Client: What is the target?

Consultant: It is a DUF5405 family protein from Serratia, possibly just one domain of it. The site is mostly beta strand, with hydrophobic side chains bordered by charged ones, plus some helix.

Client: The target sequence is: MSYFARTAQGVACYRVDGRYLVTVKEKTYTLHEIRQAEMENVVVIALYSDPLELVSDLINHSLRRKKVNDIAGLIEETQRLANLCRSFIDGGKRAD
The starting antibody Fv, numbered sequentially along each chain, is: VH: EVQLVESGGGLVKPGGSLKLSCAASGFTFDDYNMSWVRQTPEKRLEWVAMILVIKNRKYYPDSVKGRFTISRDNAKNTLYLQMSSLRSEDTAMYYCARVESDYNPLYWGQGTLVTVSS VL: DIQMTQSPASQSASLGESVTITCLASQTIFSQLAWYQQKPGKSPQLLIYAASKLADGVPSRFSGSGSGTKFSFKISSLQAEDFVSYYCQQAFDISLTFGGGTKLEIK

Backbone model:
């Protein structure tokens, strides 16, 4: 489940799969892992200008943590995580 | 016991080059993001480079981008900062720093002095 | 980049008094704020992480509070060794940024 909020300072925040925090300001994307149920213990993974690199790293990190061990599971989990990331991919861009 | 020991500082002329080293011990070096932070004569602290565990991604502020290169050798537990095209404003104490695993505060080394002067 | 505005730049106080130092972040950094003490000729040493958690071995007269964009650091019952410099640092982003520092001087 993805969750969206925007701060008073214009930073878009996306909680992805209960485990990742994605922040977006201008064209800069930051990926954090959430170490505790509260959002206060976040650990930075990387910073990106290309959000598709963020999505790739998020998926790889999640797959390693869950230790997915067959191709069907890999396909399912990859699609699931990619769909959860669509909100910040589309939310950071204007369609017109 | 965690130790970060910087070396390689010294006096260099403007336009010159210098390579700093940071010897790490007492922890699993490969598992930590690492940084270089400098302190100017005016006592301002300025970040100058970051290297991440993930894909060895490297980041620099605009003030040093293209002139400084951070690198690490995990087999030697050593962090490096290659500095080139040095300017007088690069004069500072250079600290190696380990980014802690929780909440991301820094563990600082002892520093090595770089002076850029004619 | 996240800008950190630390105030005051210098502060005079007497032994046994309390002082408060403030850092403002240009965007939310959640609770990812560290405070460092720096004695003359030494590297910075961690006092507070996660805005309010004391590092190991740090006396309880040091405390921190805040979240989001506004953070406070307090020293209660000032000791002679506390009259040195203090810095805040956002610990949220790759582009590390620091407050301008506060030099604490004995009155």
């Amino acid at each position: 489940m993805s969750y969206f909020a925007r701060t008073a300072q214009g930073v878009a925040c996306y909680r992805v799969d209960g485990r990742y925090l994605v922040t977006v300001k201008e064209k800069t994307y930051t990926l954090h892992e959430i170490r505790q149920a509260e959002m206060e213990n976040v650990v930075v993974i990387a910073l990106y200008s290309d959000p598709l690199e963020l999505v790739s790293d998020l998926i790889n990190h999640s797959l390693r943590r869950k230790k997915v061990n067959d191709i069907a599971g890999l396909i399912e989990e990859t699609q699931r995580l990619a769909n959860l990331c669509r909100s910040f991919i589309d939310g950071g861009k204007r369609a017109d | 016991e965690v130790q970060l020991v910087e070396s390689g500082g010294g006096l260099v002329k403007p336009g010159g080059s210098l390579k700093l080293s940071c010897a790490a011990s007492g922890f699993t070096f490969d598992d930590y993001n690492m940084s270089w932070v400098r302190q100017t004569p005016e006592k301002r602290l300025e970040w100058v480079a970051m290297i991440l565990v993930i894909k060895n991604r490297k980041y620099y502020p605009d003030s040093v981008k293209g002139r400084f290169t951070i690198s690490r050798d995990n087999a030697k537990n050593t962090l490096y900062l290659q500095m080139s095209s040095l300017r007088s404003e690069d004069t500072a104490m250079y600290y190696c720093a380990r980014v802690e695993s929780d909440y991301n505060p820094l563990y600082w080394g002892q520093g090595t002095l770089v002076t850029v002067s004619s | 980049d996240i800008q950190m505005t630390q105030s005051p730049a210098s502060q005079s106080a007497s032994l046994g008094e309390s002082v408060t130092i403030t850092c403002l972040a240009s965007q939310t950094i959640f609770s990812q704020l560290a405070w460092y003490q720096q004695k003359p000729g030494k590297s910075p040493q961690l006092l507070i992480y996660a805005a309010s958690k004391l590092a190991d071995g740090v006396p309880s007269r040091f405390s921190g509070s805040g979240s989001g964009t506004k953070f406070s650091f307090k020293i209660s019952s000032l000791q002679a060794e506390d009259f040195v410099s203090y810095y805040c640092q956002q610990a949220f982003d790759i582009s590390l940024t620091f407050g301008g520092g506060t030099k604490l001087e004995i009155k």
How do they meet?

Consultant: Heavy CDR-H2 lies by target A46 to Y48, E53 and D57, and CDR-H3 by R35, N41 and V43. The light loops cover target L21, H32, V42 and their neighbors. All structures and changes in binding here are computed, and none is confirmed by measurement.

Client: Heavy D102 forms a salt bridge with target R35, and light F30 packs against target L21 and M39. Is the binder worse after heavy D to S at position 102 and light F to W at position 30?

Consultant: Yes, it is predicted to bind far worse, with no reliable pose. Serine gives up the charge and tryptophan may crowd the site, but either could be responsible. The start remains the working design.

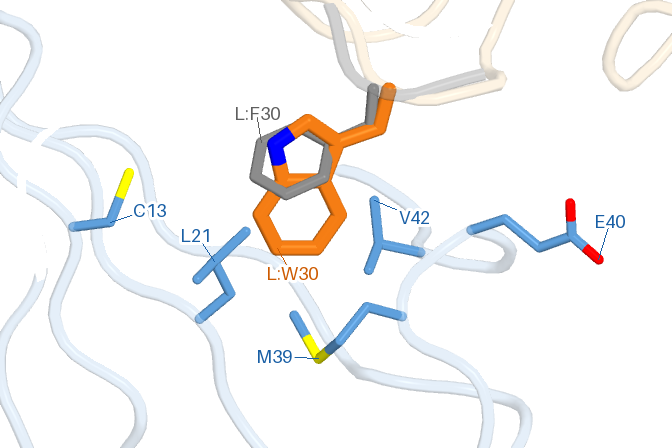
Light F to W at position 30 near target L21, M39 and V42, with the old side chain gray, the new one orange and target residues blue. Dashes in these pictures mark polar contacts in a single prediction; the description keeps to bonds found in a majority of the models.

Client: Heavy E100 has no steady contact, while heavy S101 hydrogen-bonds through its backbone to target R35. Are E to D at position 100 and S to D at position 101 expected to increase affinity?

Consultant: Yes, an increase is expected, and this becomes the working design. D100 still has no steady contact, and D101 keeps the backbone bond. Heavy Y103 trades target N41 for V44, light F30 gains V42, and light S31 bonds to the M39 backbone. The mutations may reseat the loops, though neither can be credited alone.

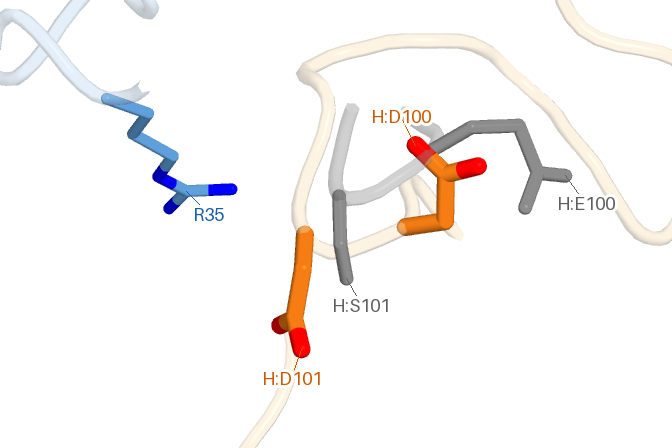
Heavy E to D at position 100 and S to D at position 101, with target R35.

Client: Light F30 now touches target L21, E40 and V42. Light Q32 rests on N41 and V42, hydrogen-bonding to the V42 backbone. Is binding impaired by F to Y at position 30 and Q to L at position 32?

Consultant: Yes, severely in the prediction, and no dependable pose emerges. Leucine's side chain cannot hydrogen-bond, and tyrosine's hydroxyl may fit poorly.

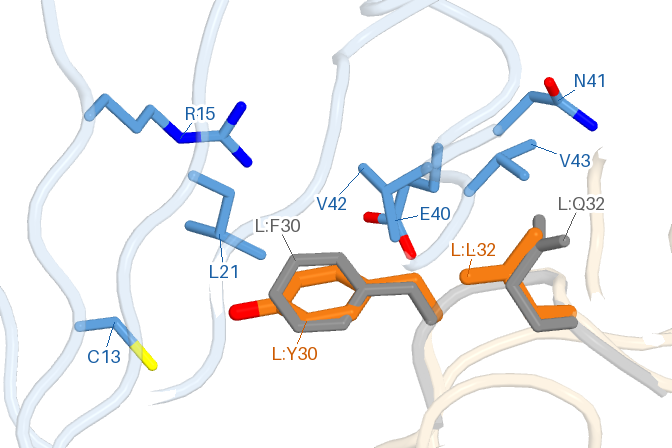
Light F to Y at position 30 and Q to L at position 32, overlaid on the earlier pose by target L21, N41 and V42.

Client: Heavy D101 has its backbone bond to target R35. Light F92 packs against target L21, T23, H32 and V42, with a backbone bond to H32. What would you expect from heavy D to W at position 101 and light F to D at position 92?

Consultant: Expect much weaker binding, with the placement uncertain. A carboxylate probably suits that largely hydrophobic patch badly, and tryptophan adds bulk near R35.

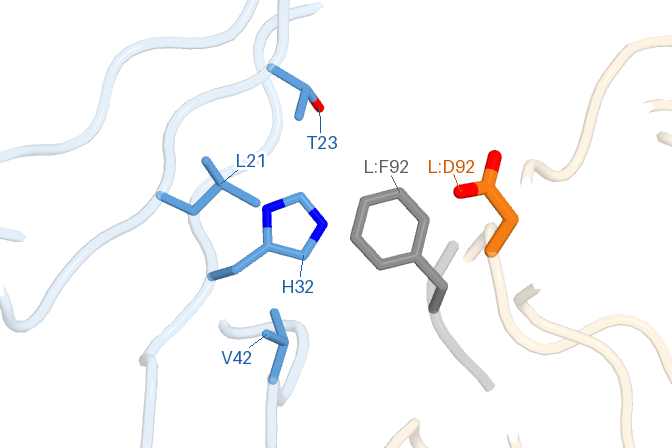
Light F to D at position 92, with target L21, T23, H32 and V42.

Client: Heavy Y103 rests on target V44, and light F30 on L21, E40 and V42. Will a variant with heavy Y to D at position 103 and light F to Y at position 30 bind worse?

Consultant: Yes, far worse as modelled, with no settled pose. Both mutations add polarity beside valines, which may weaken packing.

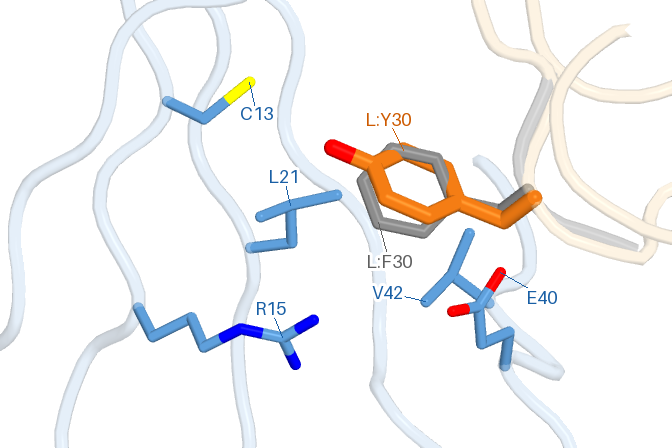
Light F to Y at position 30, overlaid on the earlier pose by target L21, E40 and V42.

Client: Light Q32 bonds to the target V42 backbone, and light F92 covers the patch by H32. Do Q to Y at position 32 and F to H at position 92 make a worse binder?

Consultant: Yes, a much worse one is predicted, and its position is unresolved. Tyrosine lacks glutamine's amide, while histidine offers a smaller, more polar ring. Either could disturb the fit around V42.

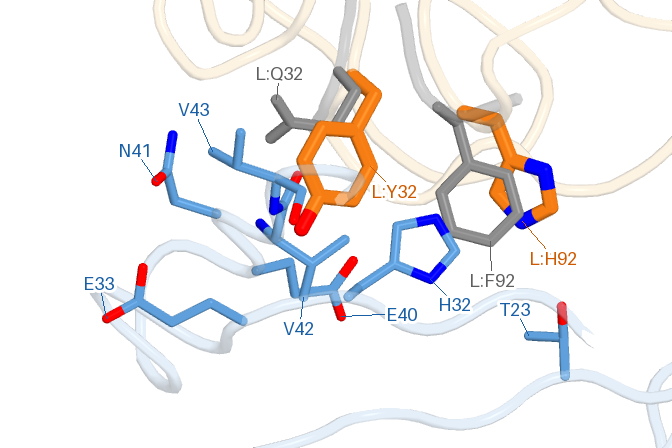
Light Q to Y at position 32 and F to H at position 92, overlaid on the earlier pose by target H32, N41 and V42.

Client: Heavy R57 packs against target Y48 and forms salt bridges with E53 and D57. Light Q32 lies on N41 and V42. Should heavy R to I at position 57 with light Q to Y at position 32 raise affinity?

Consultant: No, a large decrease is expected, without a trustworthy pose. Isoleucine cannot pair with those acids, though the tyrosine, shared with the previous variant, might explain the loss itself.

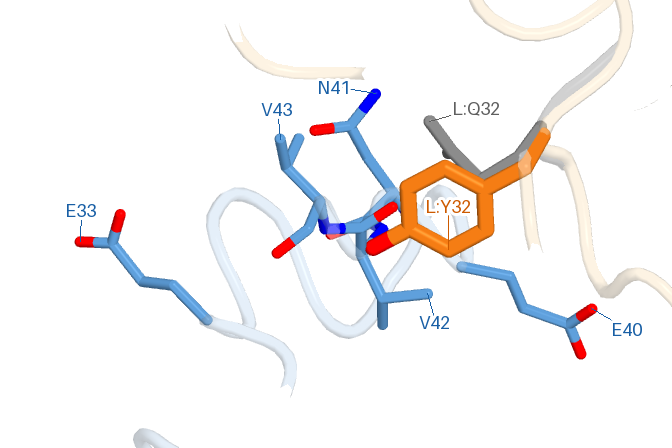
Light Q to Y at position 32, overlaid on the earlier pose by target E40, N41 and V42.

Client: Neither heavy L106 nor light L96 steadily touches the target. Is binding impaired by heavy L to A at position 106 and light L to F at position 96?

Consultant: Not at all; it is predicted to be enhanced, so both join the working design. Neither new residue makes steady contact, but heavy D101 gains a salt bridge with target R35. Repacking within the antibody may reposition CDR-H3, though the contacts do not show how or which mutation matters.

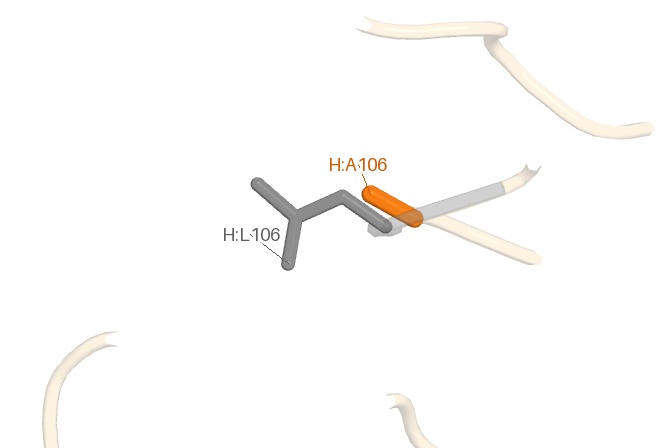
Heavy L to A at position 106, with no target residue close enough to draw.

Client: Heavy D102 now only grazes target R35 and V43, while light F30 still sits on L21, E40 and V42. What would you expect from heavy D to E at position 102 and light F to S at position 30?

Consultant: Expect far weaker binding and no clear pose. Glutamate keeps the charge, so losing the ring's packing seems the likelier cause.

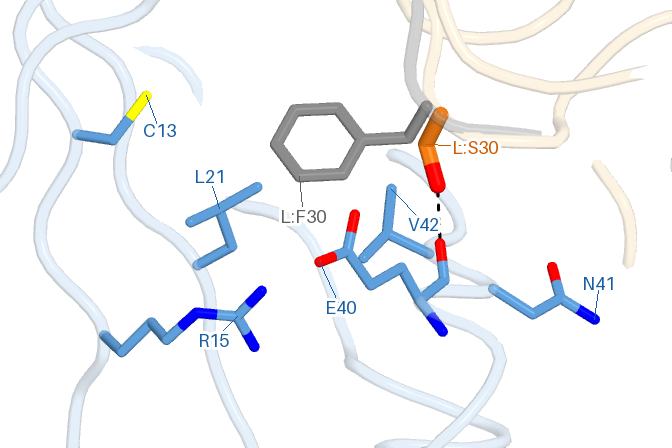
Light F to S at position 30, with target L21, E40 and V42.

Client: Light Q32 now hydrogen-bonds to target N41 as well as the V42 backbone, and light F30 also touches V42. Will F to L at position 30 with Q to M at position 32 bind worse?

Consultant: Yes, much worse by prediction, with no convincing placement. Methionine has glutamine's reach without its amide, and leucine may not replace a flat ring.

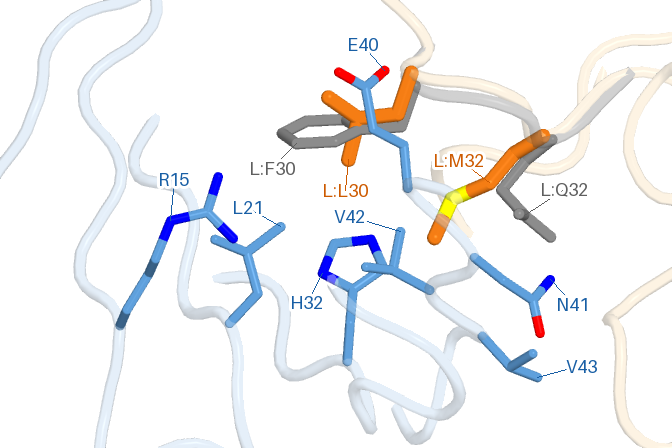
Light F to L at position 30 and Q to M at position 32, overlaid on the earlier pose by target L21, N41 and V42.

Client: Light D93 just brushes target T30, V44 and L47, and light F30 has its usual contacts. Is the binder worse after F to I at position 30 and D to Y at position 93?

Consultant: Yes, far worse as computed, and the pose is unreliable. Branched isoleucine may fit the ring's place poorly, or tyrosine may crowd CDR-L3.

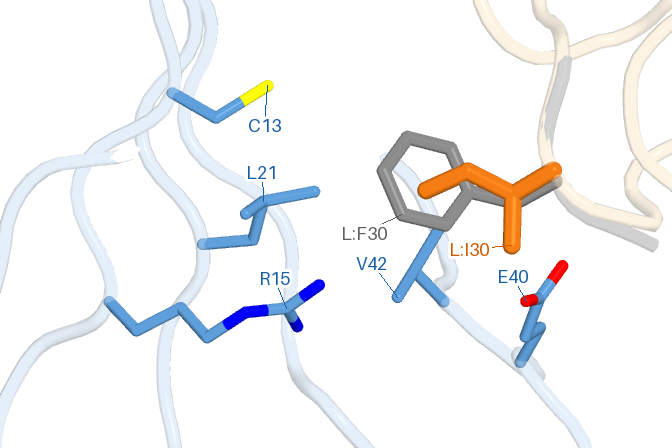
Light F to I at position 30, overlaid on the earlier pose by target L21, E40 and V42.

Client: Heavy K55 forms a salt bridge with target D57, and light F30 meets L21, E40 and V42. Are heavy K to Y at position 55 and light F to Y at position 30 expected to increase affinity?

Consultant: No, a steep decrease is expected, with no firm pose. Tyrosine cannot keep the salt bridge. Light Y30 has also fared badly with different partners, which makes it suspect.

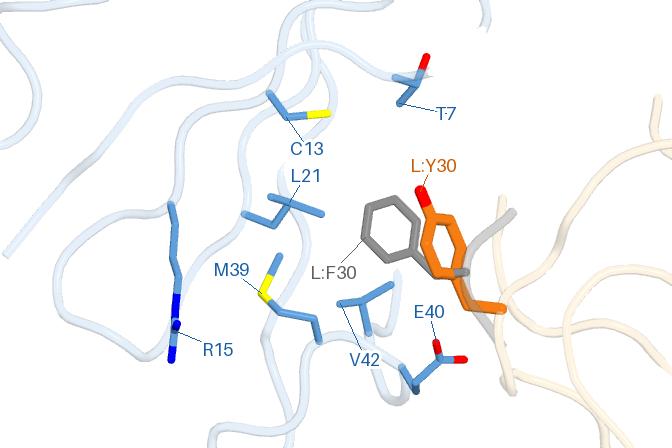
Light F to Y at position 30, with target R15, L21, E40 and V42.

Client: Heavy Y103 packs against target V44, and light F30 against L21, E40 and V42. Do heavy Y to W at position 103 and light F to R at position 30 impair binding?

Consultant: Yes, the prediction is badly impaired binding. Both new residues keep those contacts, but light R30 lies close to target R15, and heavy D101 loses its salt bridge with R35. Repulsion between the arginines plausibly contributes, although the tryptophan is not cleared.

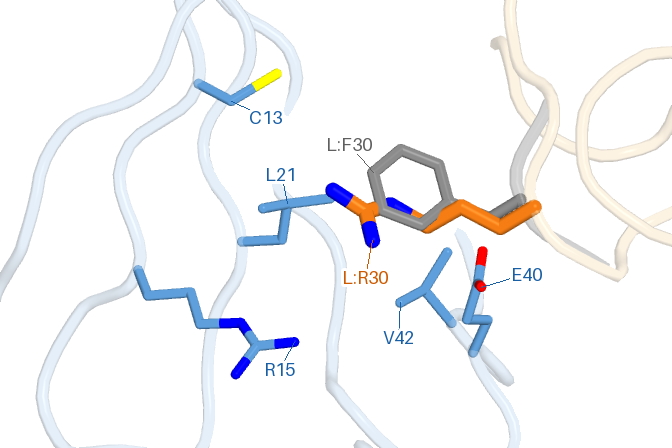
Light F to R at position 30, with target R15, L21, E40 and V42.

Client: Heavy Y59 rests on target L47 and hydrogen-bonds to its backbone, while heavy Y103 touches V44. What would you expect from Y to F at position 59 and Y to K at position 103?

Consultant: Expect much weaker binding, with no dependable placement. Phenylalanine lacks the hydroxyl that presumably makes the bond, and lysine brings charge beside a valine.

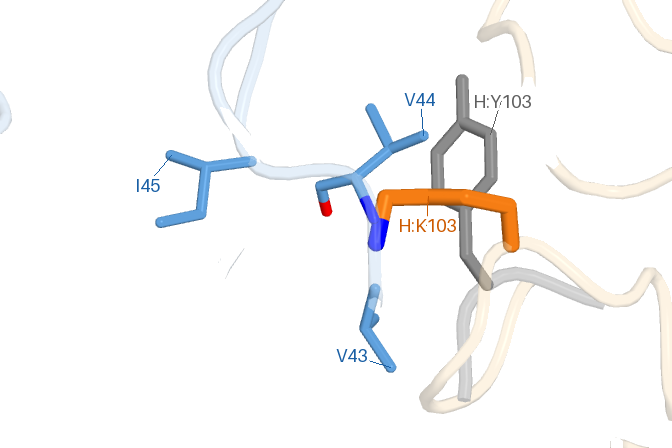
Heavy Y to K at position 103, overlaid on the earlier pose by target V43, V44 and I45.

Client: Heavy D102 skims target R35 and V43, and light F92 covers L21, T23, H32 and V42. Will heavy D to G at position 102 with light F to V at position 92 bind worse?

Consultant: Yes, it is modelled as far worse, its pose unresolved. Valine is hydrophobic but probably too small to span the patch, and glycine may loosen CDR-H3.

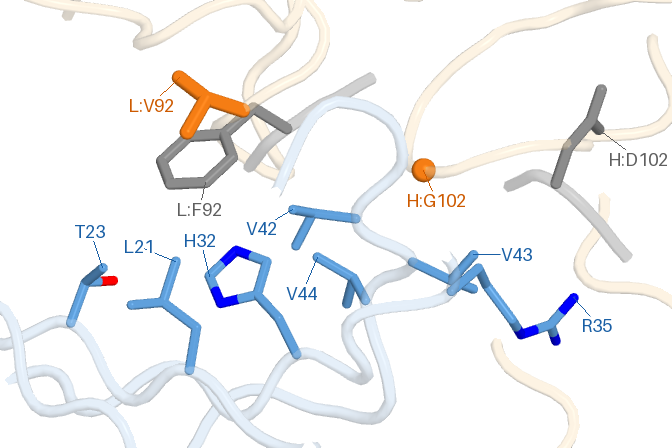
Heavy D to G at position 102 and light F to V at position 92, with target L21, H32, R35 and V42.

Client: Heavy K55 pairs with target D57, and light F92 fills that same patch. Is the binder worse after heavy K to Y at position 55 and light F to Q at position 92?

Consultant: Yes, predicted binding falls sharply, and no pose is convincing. Losing either the charge pair or the aromatic packing could account for it.

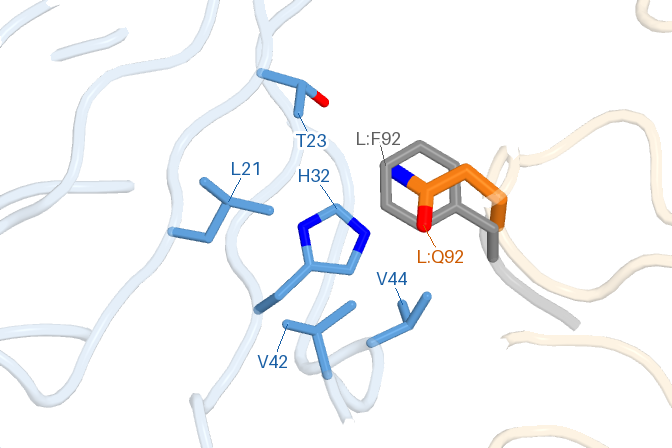
Light F to Q at position 92, overlaid on the earlier pose by target L21, T23, H32 and V42.

Client: Heavy Y103 lies on target V44, and light F92 on nearby V42 and its patch. Should heavy Y to K at position 103 with light F to D at position 92 increase affinity?

Consultant: No, a large decrease is expected, with the placement in doubt. Both swap a ring for a charge against nonpolar surface, which is probably costly.

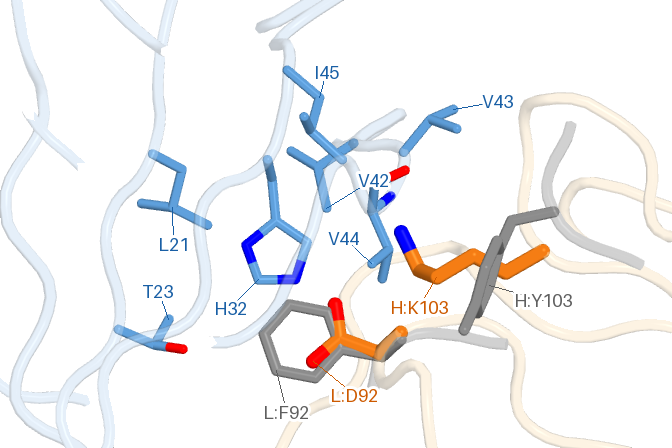
Heavy Y to K at position 103 and light F to D at position 92, overlaid on the earlier pose by target H32, V42 and V44.

Client: Heavy Y59 bonds to the target L47 backbone, and heavy Y103 meets V44. Is binding impaired by Y to F at position 59 and Y to I at position 103?

Consultant: Yes, heavily in the prediction, with no reliable pose. Isoleucine keeps position 103 nonpolar, so its shape or the missing hydroxyl at 59 may matter.

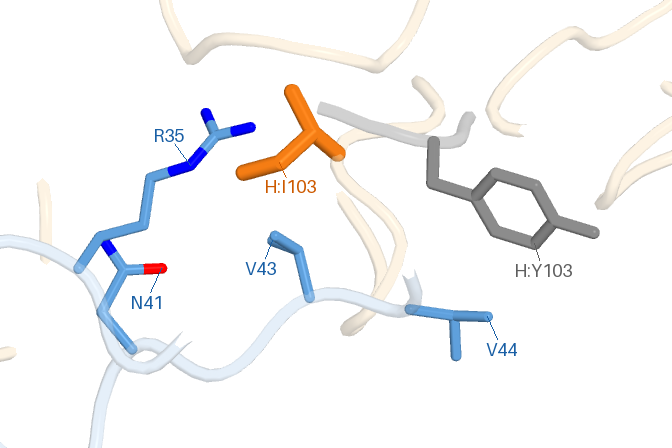
Heavy Y to I at position 103, with target R35, N41, V43 and V44.

Client: Which design is best overall?

Consultant: The working design, carrying heavy D100, D101 and A106 with light F96. It is predicted to bind far better than the start, with moderate confidence in the interface.
Its sequence is: VH: EVQLVESGGGLVKPGGSLKLSCAASGFTFDDYNMSWVRQTPEKRLEWVAMILVIKNRKYYPDSVKGRFTISRDNAKNTLYLQMSSLRSEDTAMYYCARVDDDYNPAYWGQGTLVTVSS VL: DIQMTQSPASQSASLGESVTITCLASQTIFSQLAWYQQKPGKSPQLLIYAASKLADGVPSRFSGSGSGTKFSFKISSLQAEDFVSYYCQQAFDISFTFGGGTKLEIK

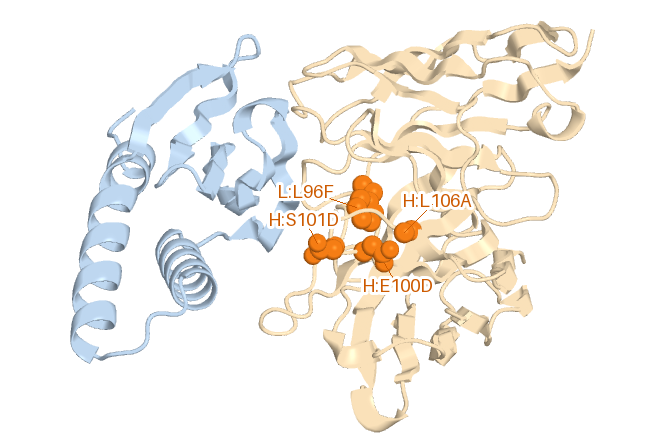
The final complex, with the target pale blue, the binder pale orange and side chains that differ from the start as orange spheres.

Client: What does this target want from a binder?

Consultant: The predictions favor phenylalanine at light 30 and 92, flanking target L21 and V42, with light Q32's amide bonding to N41 and the V42 backbone. On the heavy chain they favor positive K55 and R57 facing the target's acidic E53 and D57, Y59's hydroxyl at L47, acidic D101 at R35, and Y103's ring on V44.

They argue against shrinking or charging those rings, removing the hydrogen-bonding groups, or placing positive charge near target R15. Mutations always come in pairs here, so each preference is an inference. Both predicted gains leave those existing side-chain contacts largely in place and change residues that touch the target only by backbone, or not steadily at all.